# Nanobody design against a halobacterial FlaD/E domain protein

The target is an archaeal flagella protein FlaD/E domain-containing protein from Halobacteria.

Target sequence: MSAEGEDRDARIEALGDRAREERERFDPPSDPDERALSYLREGLWPVLAVYIEARSSGERLSRAEHAALEDALNEWLELYALCYGVGIDSEFSVRETAELFVETHNIRDTAQLLTHVPARR

Starting nanobody, numbered sequentially along the chain: QVQLVESGGGLVQPGGSLRLSCAASGSLFSLNGMGWYRQAPGKQRELVAHITSGGTTNYADSVKGRFTISRDNAKNTVYLQMNSLKPEDTAVYYCNEDAAQSWRLVAQFRDVLGSWGQGTQVTVSS

The two are predicted to dock like this:
């Protein structure tokens, strides 16, 4: 097992753990846009980065790694939506989310397009 | 939430050396990659050095062989040793964390990083 594979597992585990901790202490923010962006930058982007890097390097994600990334992805999207007072039952694919992000080059647009949160004005 | 404090800049003659430091306050420091960026007046901010969470380093061609990035996870600190400095190295230098570990991804999607420190000025002039 390479040192890079061991680091990846720790990163995936930490991302999931942080999402669950954040969910347990979630308090609706006074500035939903600011908090939502922080969840995207600190939660969603790291999940996508792990996925995209694995694809780019030719390394295969194990079934367990892939499932853990998707769980983390959806937990962070649920937190994102909660900033706007919306509960979603998030079941998005990490592959499709990463493809959308690569196309948009914008993490906020990606989250809004997937979740429809916040609603278009 | 993450605070970034750069230090160690100054005025130095061509050929001189400086060592920059960056203190970060995030709890996931050891799991993130760290990068040094620089911005000269009228130019875009550019990535000059990157170190992965596992310690693998990469550099922009313009600084390769002259700059060395390193990290101390116990102190949540990243360093940039700059040797053989040239006038073209004059810029404000910034550090930042990135969950991405590859040079290409860090450079391509750095606009996701929303928070930057004040930076530290490096001036190379006789």
């Amino acid at each position: 097992m390479s040192a890079e594979g061991e680091d990846r597992d720790a990163r995936i585990e930490a991302l999931g753990d942080r999402a669950r901790e954040e969910r347990e202490r979630f308090d609706p923010p006074s500035d939903p846009d600011e908090r939502a962006l922080s969840y995207l930058r600190e939660g969603l982007w790291p999940v996508l980065a792990v996925y995209i890097e694995a694809r780019s390097s030719g390394e295969r994600l194990s079934r367990a790694e892939h499932a853990a990334l998707e769980d983390a992805l959806n937990e962070w999207l649920e937190l994102y939506a909660l900033c706007y007072g919306v509960g979603i039952d998030s079941e998005f694919s990490v592959r499709e989310t990463a493809e959308l992000f690569v196309e948009t080059h914008n993490i906020r647009d990606t989250a809004q397009l997937l979740t429809h949160v916040p609603a278009r004005r | 939430q993450v605070q970034l404090v750069e230090s160690g800049g100054g005025l130095v003659q061509p050929g001189g050396s400086l060592r920059l430091s960056c203190a970060a306050s995030g709890s996931l420091f050891s799991l993130n990659g760290m990068g040094w960026y620089r911005q000269a007046p009228g130019k875009q901010r550019e990535l000059v050095a990157h170190i992965t969470s596992g310690g693998t380093t990469n550099y922009a061609d313009s600084v390769k062989g002259r700059f060395t990035i390193s990290r101390d996870n116990a102190k949540n600190t990243v360093y940039l040793q700059m040797n053989s400095l040239k006038p073209e190295d004059t810029a404000v230098y910034y550090c930042n964390e990135d969950a991405a570990q590859s040079w290409r991804l860090v450079a391509q999607f750095r606009d996701v990083l929303g928070s930057w420190g004040q930076g530290t000025q490096v001036t190379v002039s006789s």

All structures and binding effects here are computational predictions, with no experimental measurements behind them.

## 1. S102Q

S102Q, in the binder's CDR3, makes the modelled interaction stronger than in the starting design. The backbone of Ser102 hydrogen-bonds to target Glu53, whereas Gln102 only grazes target Arg11, Ala49 and Glu53.

The binder also shifts. Its Asn32 and Ala99 reach target Glu42, while Leu31 and Ala99 lose their contacts with target Arg11. The gain may come from this repositioning, since the glutamine itself touches so little. This variant becomes the reference, the design on which further edits are made and against which they are judged.

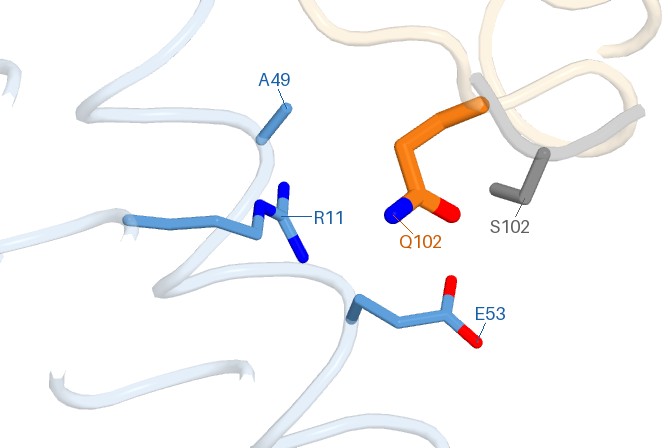
S102Q near target Arg11, Ala49 and Glu53, with the old binder laid onto the new pose (old side chain gray, new one orange, target residues blue). Dashes in these pictures mark polar contacts in a single prediction; only those that persist from model to model count as bonds in the text.

## 2. G54K and L113F

With G54K in CDR2 and L113F in CDR3, the modelled interaction gets weaker. Lys54 rests against target Asp7, where glycine has no steady contact. Phe113 packs against target Arg41 and Trp45, replacing leucine's backbone hydrogen bond to Arg41.

The pose moves, restoring backbone hydrogen bonds to target Arg11 and Glu53 but giving up contacts with Glu42. These exchanges do not clearly explain the loss. The reference is unchanged.

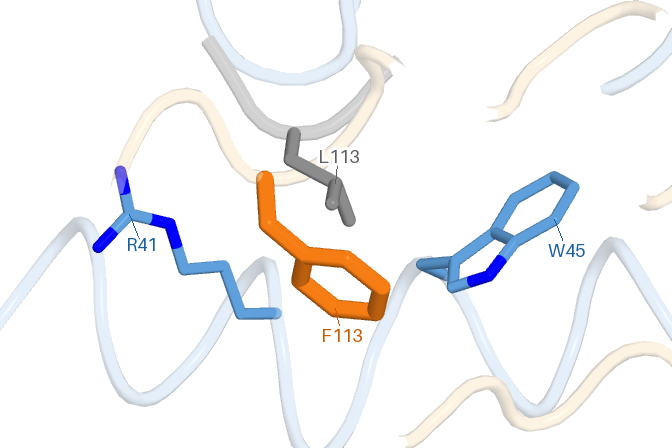
L113F beside target Arg41 and Trp45.

## 3. Q102K, V106W and V112Y

Combining Q102K, V106W and V112Y in CDR3 weakens the modelled interaction greatly, and no reliable pose emerges. In the reference, both valines lie against target Trp45. Val112 also touches target Phe101 and pairs backbone to backbone with His105 and Ile107. Large aromatic rings may crowd this area, though the lysine could also contribute. The edits are dropped.

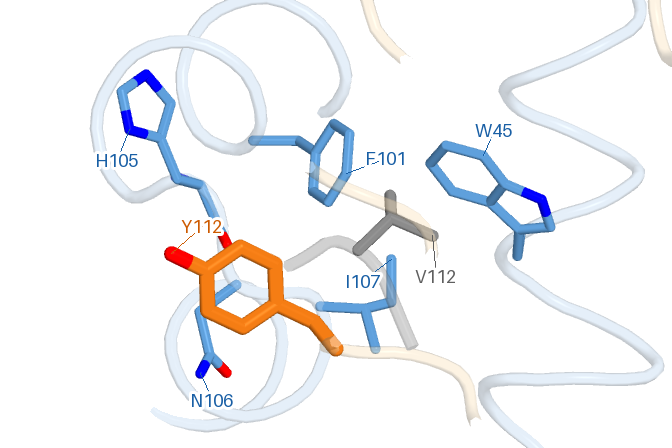
V112Y with target Trp45, Phe101, His105, Asn106 and Ile107.

## 4. F109M and G114R

The CDR3 pair F109M and G114R leaves the modelled interaction far weaker, with the binder's placement uncertain. The reference's Phe109 sits against target Phe101, Val102 and His105, while Gly114 just brushes target Asn106. Methionine lacks the flat ring suited to that patch, and arginine adds bulk and charge where there is no side chain. Either could be responsible, and neither is kept.

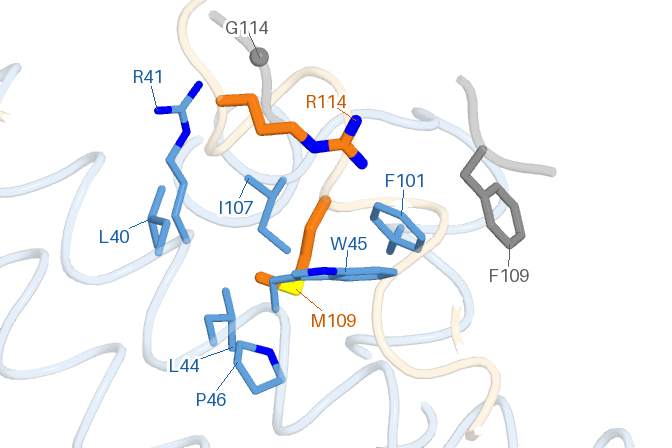
F109M and G114R laid onto the reference pose, near target Arg41, Trp45, Phe101 and Ile107.

## 5. L28E, L105F and D111L

A much weaker modelled interaction follows from L28E in CDR1 together with L105F and D111L in CDR3. No dependable pose is found. Before the edits, Leu28 skims target Arg18, Leu105 lies along target Trp45, Ala49 and Ile52, and Asp111 hydrogen-bonds to target Asn106. Leucine's side chain cannot make such a bond, and phenylalanine may be too large against the helix. The reference stands.

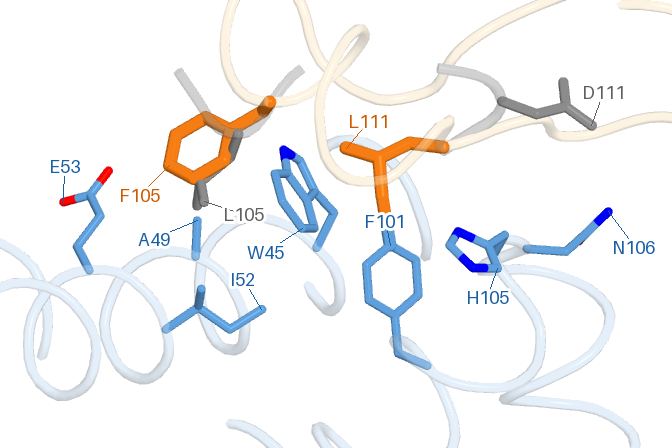
L105F and D111L with target Trp45, Ala49, Ile52, His105 and Asn106.

## 6. G54K, L105V and L113F

Together, G54K, L105V and L113F make the modelled interaction stronger. Lys54 forms a salt bridge with target Asp7. Val105 touches target Ile52 and Glu53, leaving the leucine's contacts with Trp45 and Ala49. Phe113 settles among target Leu37, Leu40, Arg41, Trp45 and Ile107, a largely hydrophobic pocket suited to an aromatic ring. As the pose shifts, binder Gln101 and Gln102 gain hydrogen bonds to target Glu53, and contacts with Glu42 are lost.

Only L105V separates this variant from variant 2, so valine makes the difference in this background. Its shorter side chain may let CDR3 seat Phe113 more fully. All three edits enter the reference.

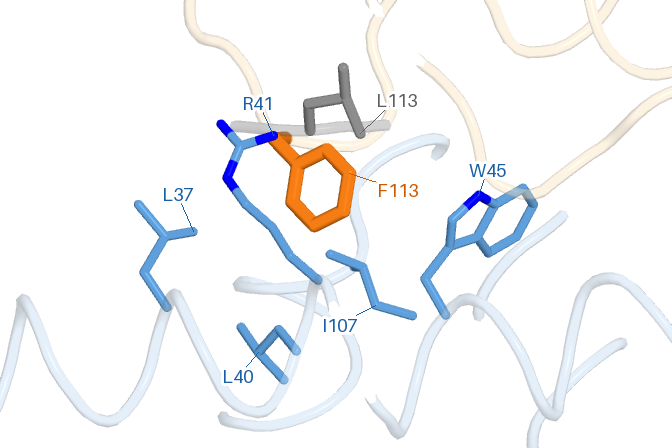
L113F among target Leu37, Leu40, Arg41, Trp45 and Ile107.

## 7. D98W and F113E

With the CDR3 edits D98W and F113E, the modelled interaction becomes far weaker and has no trustworthy pose. The reference's Asp98 hydrogen-bonds to target Trp45, and tryptophan cannot replace it as an acceptor. Glutamate would also put a charge into the hydrophobic pocket that Phe113 fills. Both are plausible causes, and both edits are discarded.

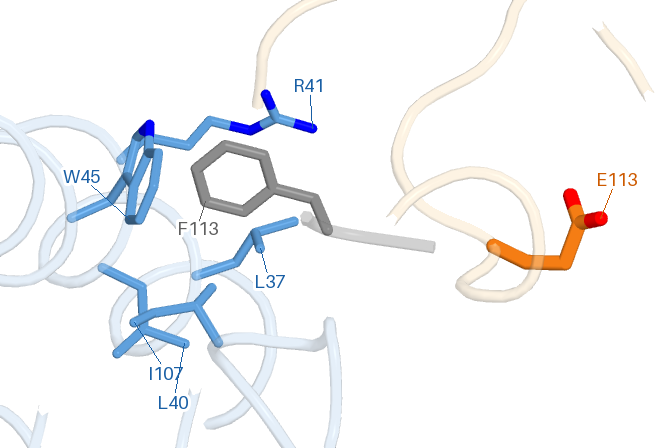
F113E laid onto the reference pose, with target Leu37, Leu40, Arg41, Trp45 and Ile107.

## 8. D98L and V105Y

D98L with V105Y sharply weakens the modelled interaction, again leaving the pose unresolved. Leucine removes the side chain that hydrogen-bonds to target Trp45. Tyrosine brings a large ring to valine's place against target Ile52 and Glu53, where it may not fit. The reference keeps Asp98 and Val105.

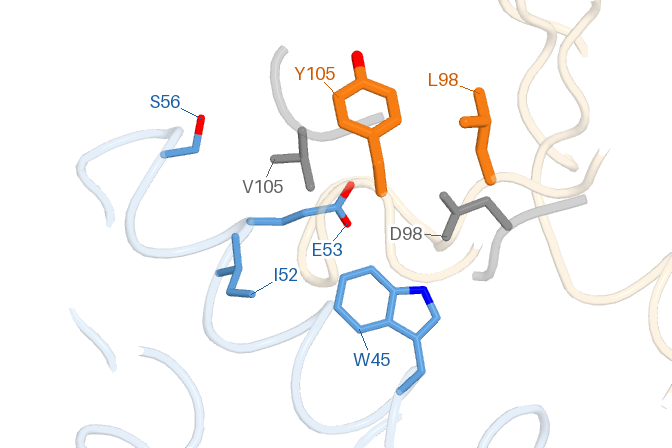
V105Y and D98L laid onto the reference pose, near target Trp45, Ile52, Glu53 and Ser56.

## 9. L31I, D98M and F109Y

The modelled interaction is much weaker with L31I, D98M and F109Y, and the binder cannot be placed with confidence. Leu31, in CDR1, has no steady target contact to lose. Met98 gives up the carboxylate that bonds to target Trp45, and Tyr109 adds a hydroxyl to the ring lying against target Phe101. The repeated losses suggest Asp98 matters, although it is never edited alone. Nothing carries forward.

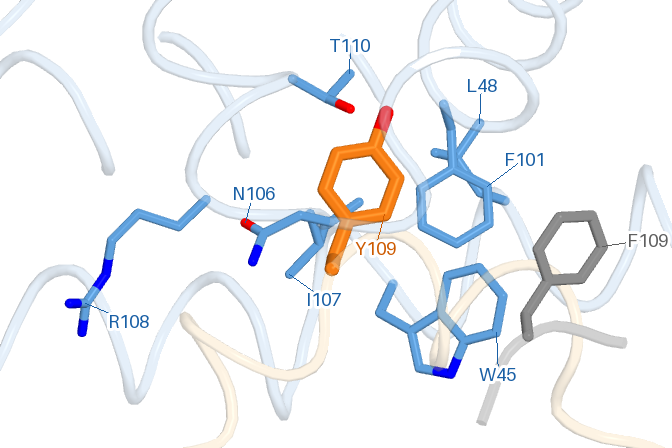
F109Y laid onto the reference pose, near target Trp45, Phe101, Asn106 and Ile107.

## 10. K54R and R110I

K54R in CDR2 and R110I in CDR3 strengthen the modelled interaction. Arg54 keeps the salt bridge to target Asp7 and also packs against it, as its broad guanidinium group allows. Position 110 has no steady target contact before or after. Arg54 is therefore the more visible explanation, but an indirect effect of Ile110 on the loop is possible. This variant is the new reference.

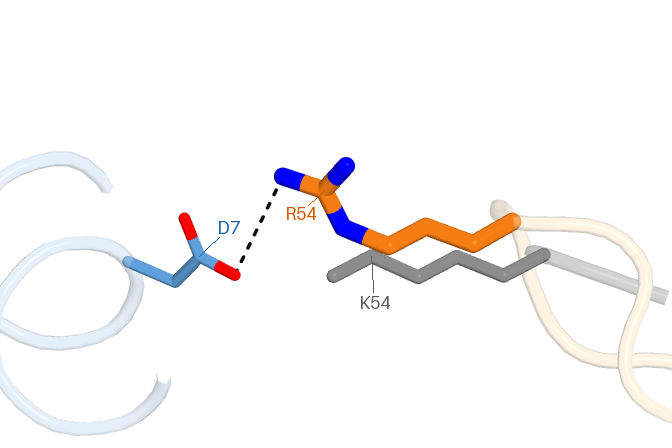
K54R beside target Asp7.

## 11. R104V, F109I and F113I

Making R104V, F109I and F113I in CDR3 gives a far weaker modelled interaction. Val104 loses arginine's hydrogen bond to the backbone of target Ser56. Both isoleucines pack only against target Trp45, leaving the Phe101 patch and most of the Leu37 pocket. Binder Gln1, Val2 and Gln102 lose contacts too. Hydrophobicity alone seems insufficient without the rings' reach and shape. The reference is retained.

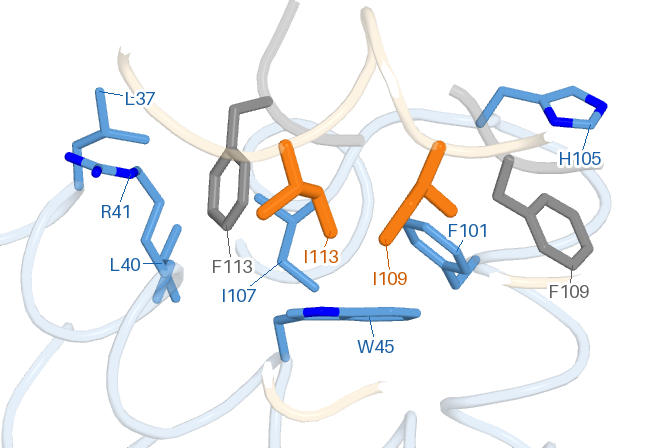
F113I and F109I with target Leu37, Leu40, Trp45, Phe101 and Ile107.

## 12. A100S, R104L and V112A

The CDR3 edits A100S, R104L and V112A weaken the modelled interaction substantially. Ser100 gains a hydrogen bond to target Glu53, which alanine only grazes, but Leu104 loses the bond to target Ser56. Ala112 keeps its backbone pairing with target Ile107 and its contact with Phe101, yet no longer packs against Trp45 or Ile107.

Elsewhere, binder Asn96 gains a hydrogen bond to target Arg41, while binder Gln102 loses bonds to Glu53 and Ser57. The new contacts apparently cannot offset the losses, and the edits are set aside.

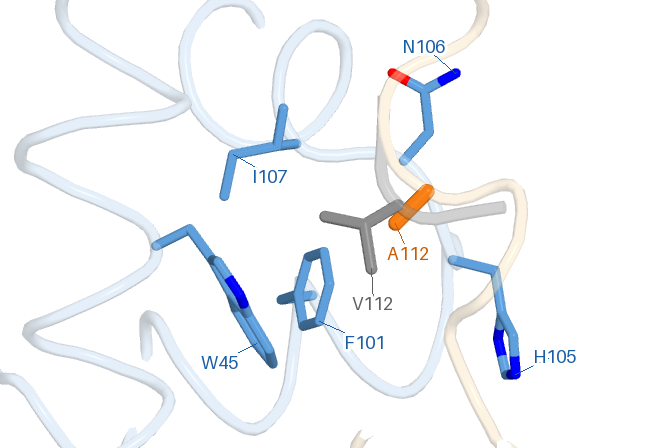
V112A with target Trp45, Phe101, His105, Asn106 and Ile107.

## 13. F109V and D111N

Under F109V and D111N, the modelled interaction gets much weaker. Val109 touches target Trp45 and Phe101 but misses Val102 and His105. Asn111 loses aspartate's light contact with target His105 and Asn106. Binder Leu28 also leaves target Glu42, and binder Gln102 loses its bond to Ser57. As in variant 11, a smaller side chain seems unable to cover phenylalanine's patch. The reference stays.

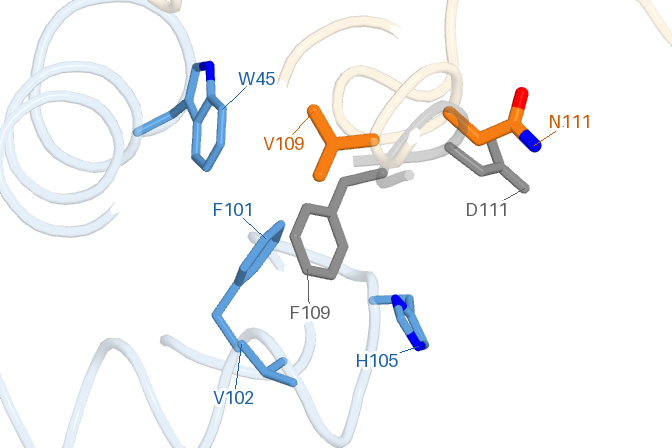
F109V and D111N near target Trp45, Phe101, Val102 and His105.

## 14. V105K, F109H and V112D

V105K, F109H and V112D yield a far weaker modelled interaction and no credible pose. Each puts a polar or charged group in place of a hydrophobic contact: Val105 with target Ile52, Phe109 with Phe101 and Val102, and Val112 with Trp45, Phe101 and Ile107. Burying such groups is probably costly. None is adopted.

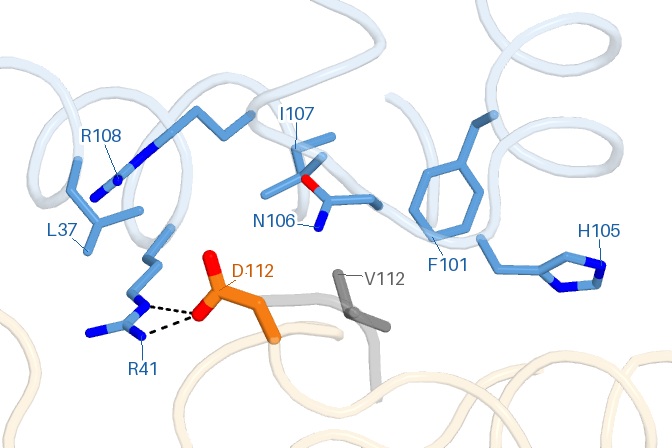
V112D near target Arg41, Phe101, His105, Asn106 and Ile107.

## 15. F113W

On its own, F113W makes the modelled interaction weaker. Tryptophan still packs against target Arg41, Trp45 and Ile107, but loses Leu37 and Leu40. The larger ring probably cannot enter the pocket as fully, so Phe113 remains.

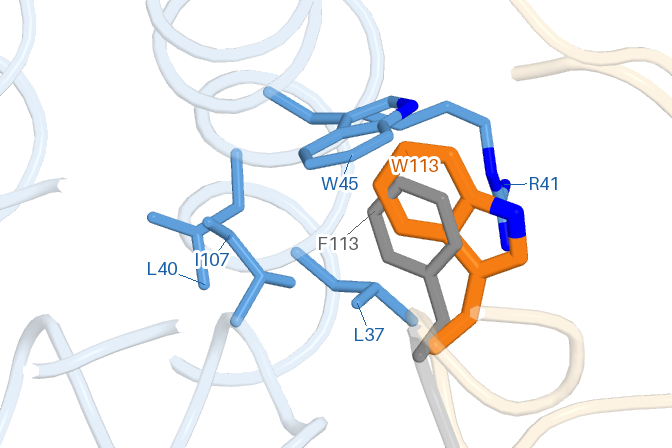
F113W with target Leu37, Leu40, Arg41, Trp45 and Ile107.

## The resulting design

Variant 10 is the best overall, carrying G54R, S102Q, L105V, R110I and L113F relative to the start. Its modelled interaction is far stronger than the starting design's, and its interface is predicted with confidence.

Final sequence: QVQLVESGGGLVQPGGSLRLSCAASGSLFSLNGMGWYRQAPGKQRELVAHITSRGTTNYADSVKGRFTISRDNAKNTVYLQMNSLKPEDTAVYYCNEDAAQQWRVVAQFIDVFGSWGQGTQVTVSS

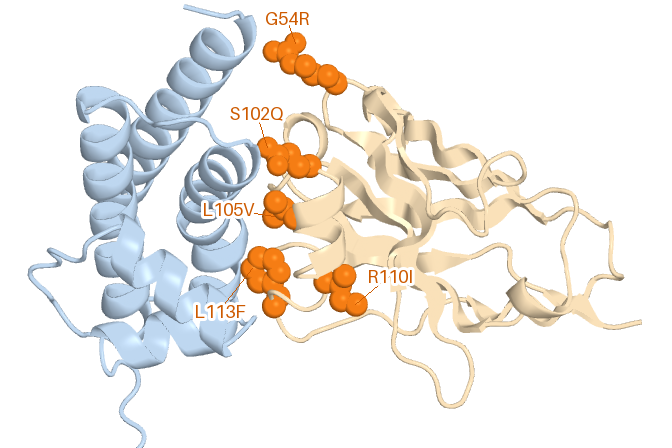
The whole final complex, with the target pale blue, the binder pale orange and side chains that differ from the start as orange spheres.

## What this target wants from a binder

The predictions favor a closely fitted hydrophobic CDR3 around target Trp45 and Phe101. Binder Phe113 fills the pocket bounded by target Leu37, Leu40, Arg41, Trp45 and Ile107, and binder Phe109 covers target Phe101, Val102 and His105. Compact valines suit binder position 112, which pairs with the backbone of target Ile107, and position 105, against target Ile52.

Around this core, the favored polar contacts are binder Arg54 with target Asp7, Asp98 with target Trp45, Gln102 with target Glu53 and Ser57, and Arg104 with the backbone of target Ser56.

The predictions argue against smaller or more polar replacements for either phenylalanine, rings or charges at 105 and 112, hydrophobic residues at 98 and 104, and tryptophan at 113. Only the last is tested alone, so the others are inferences from combined edits.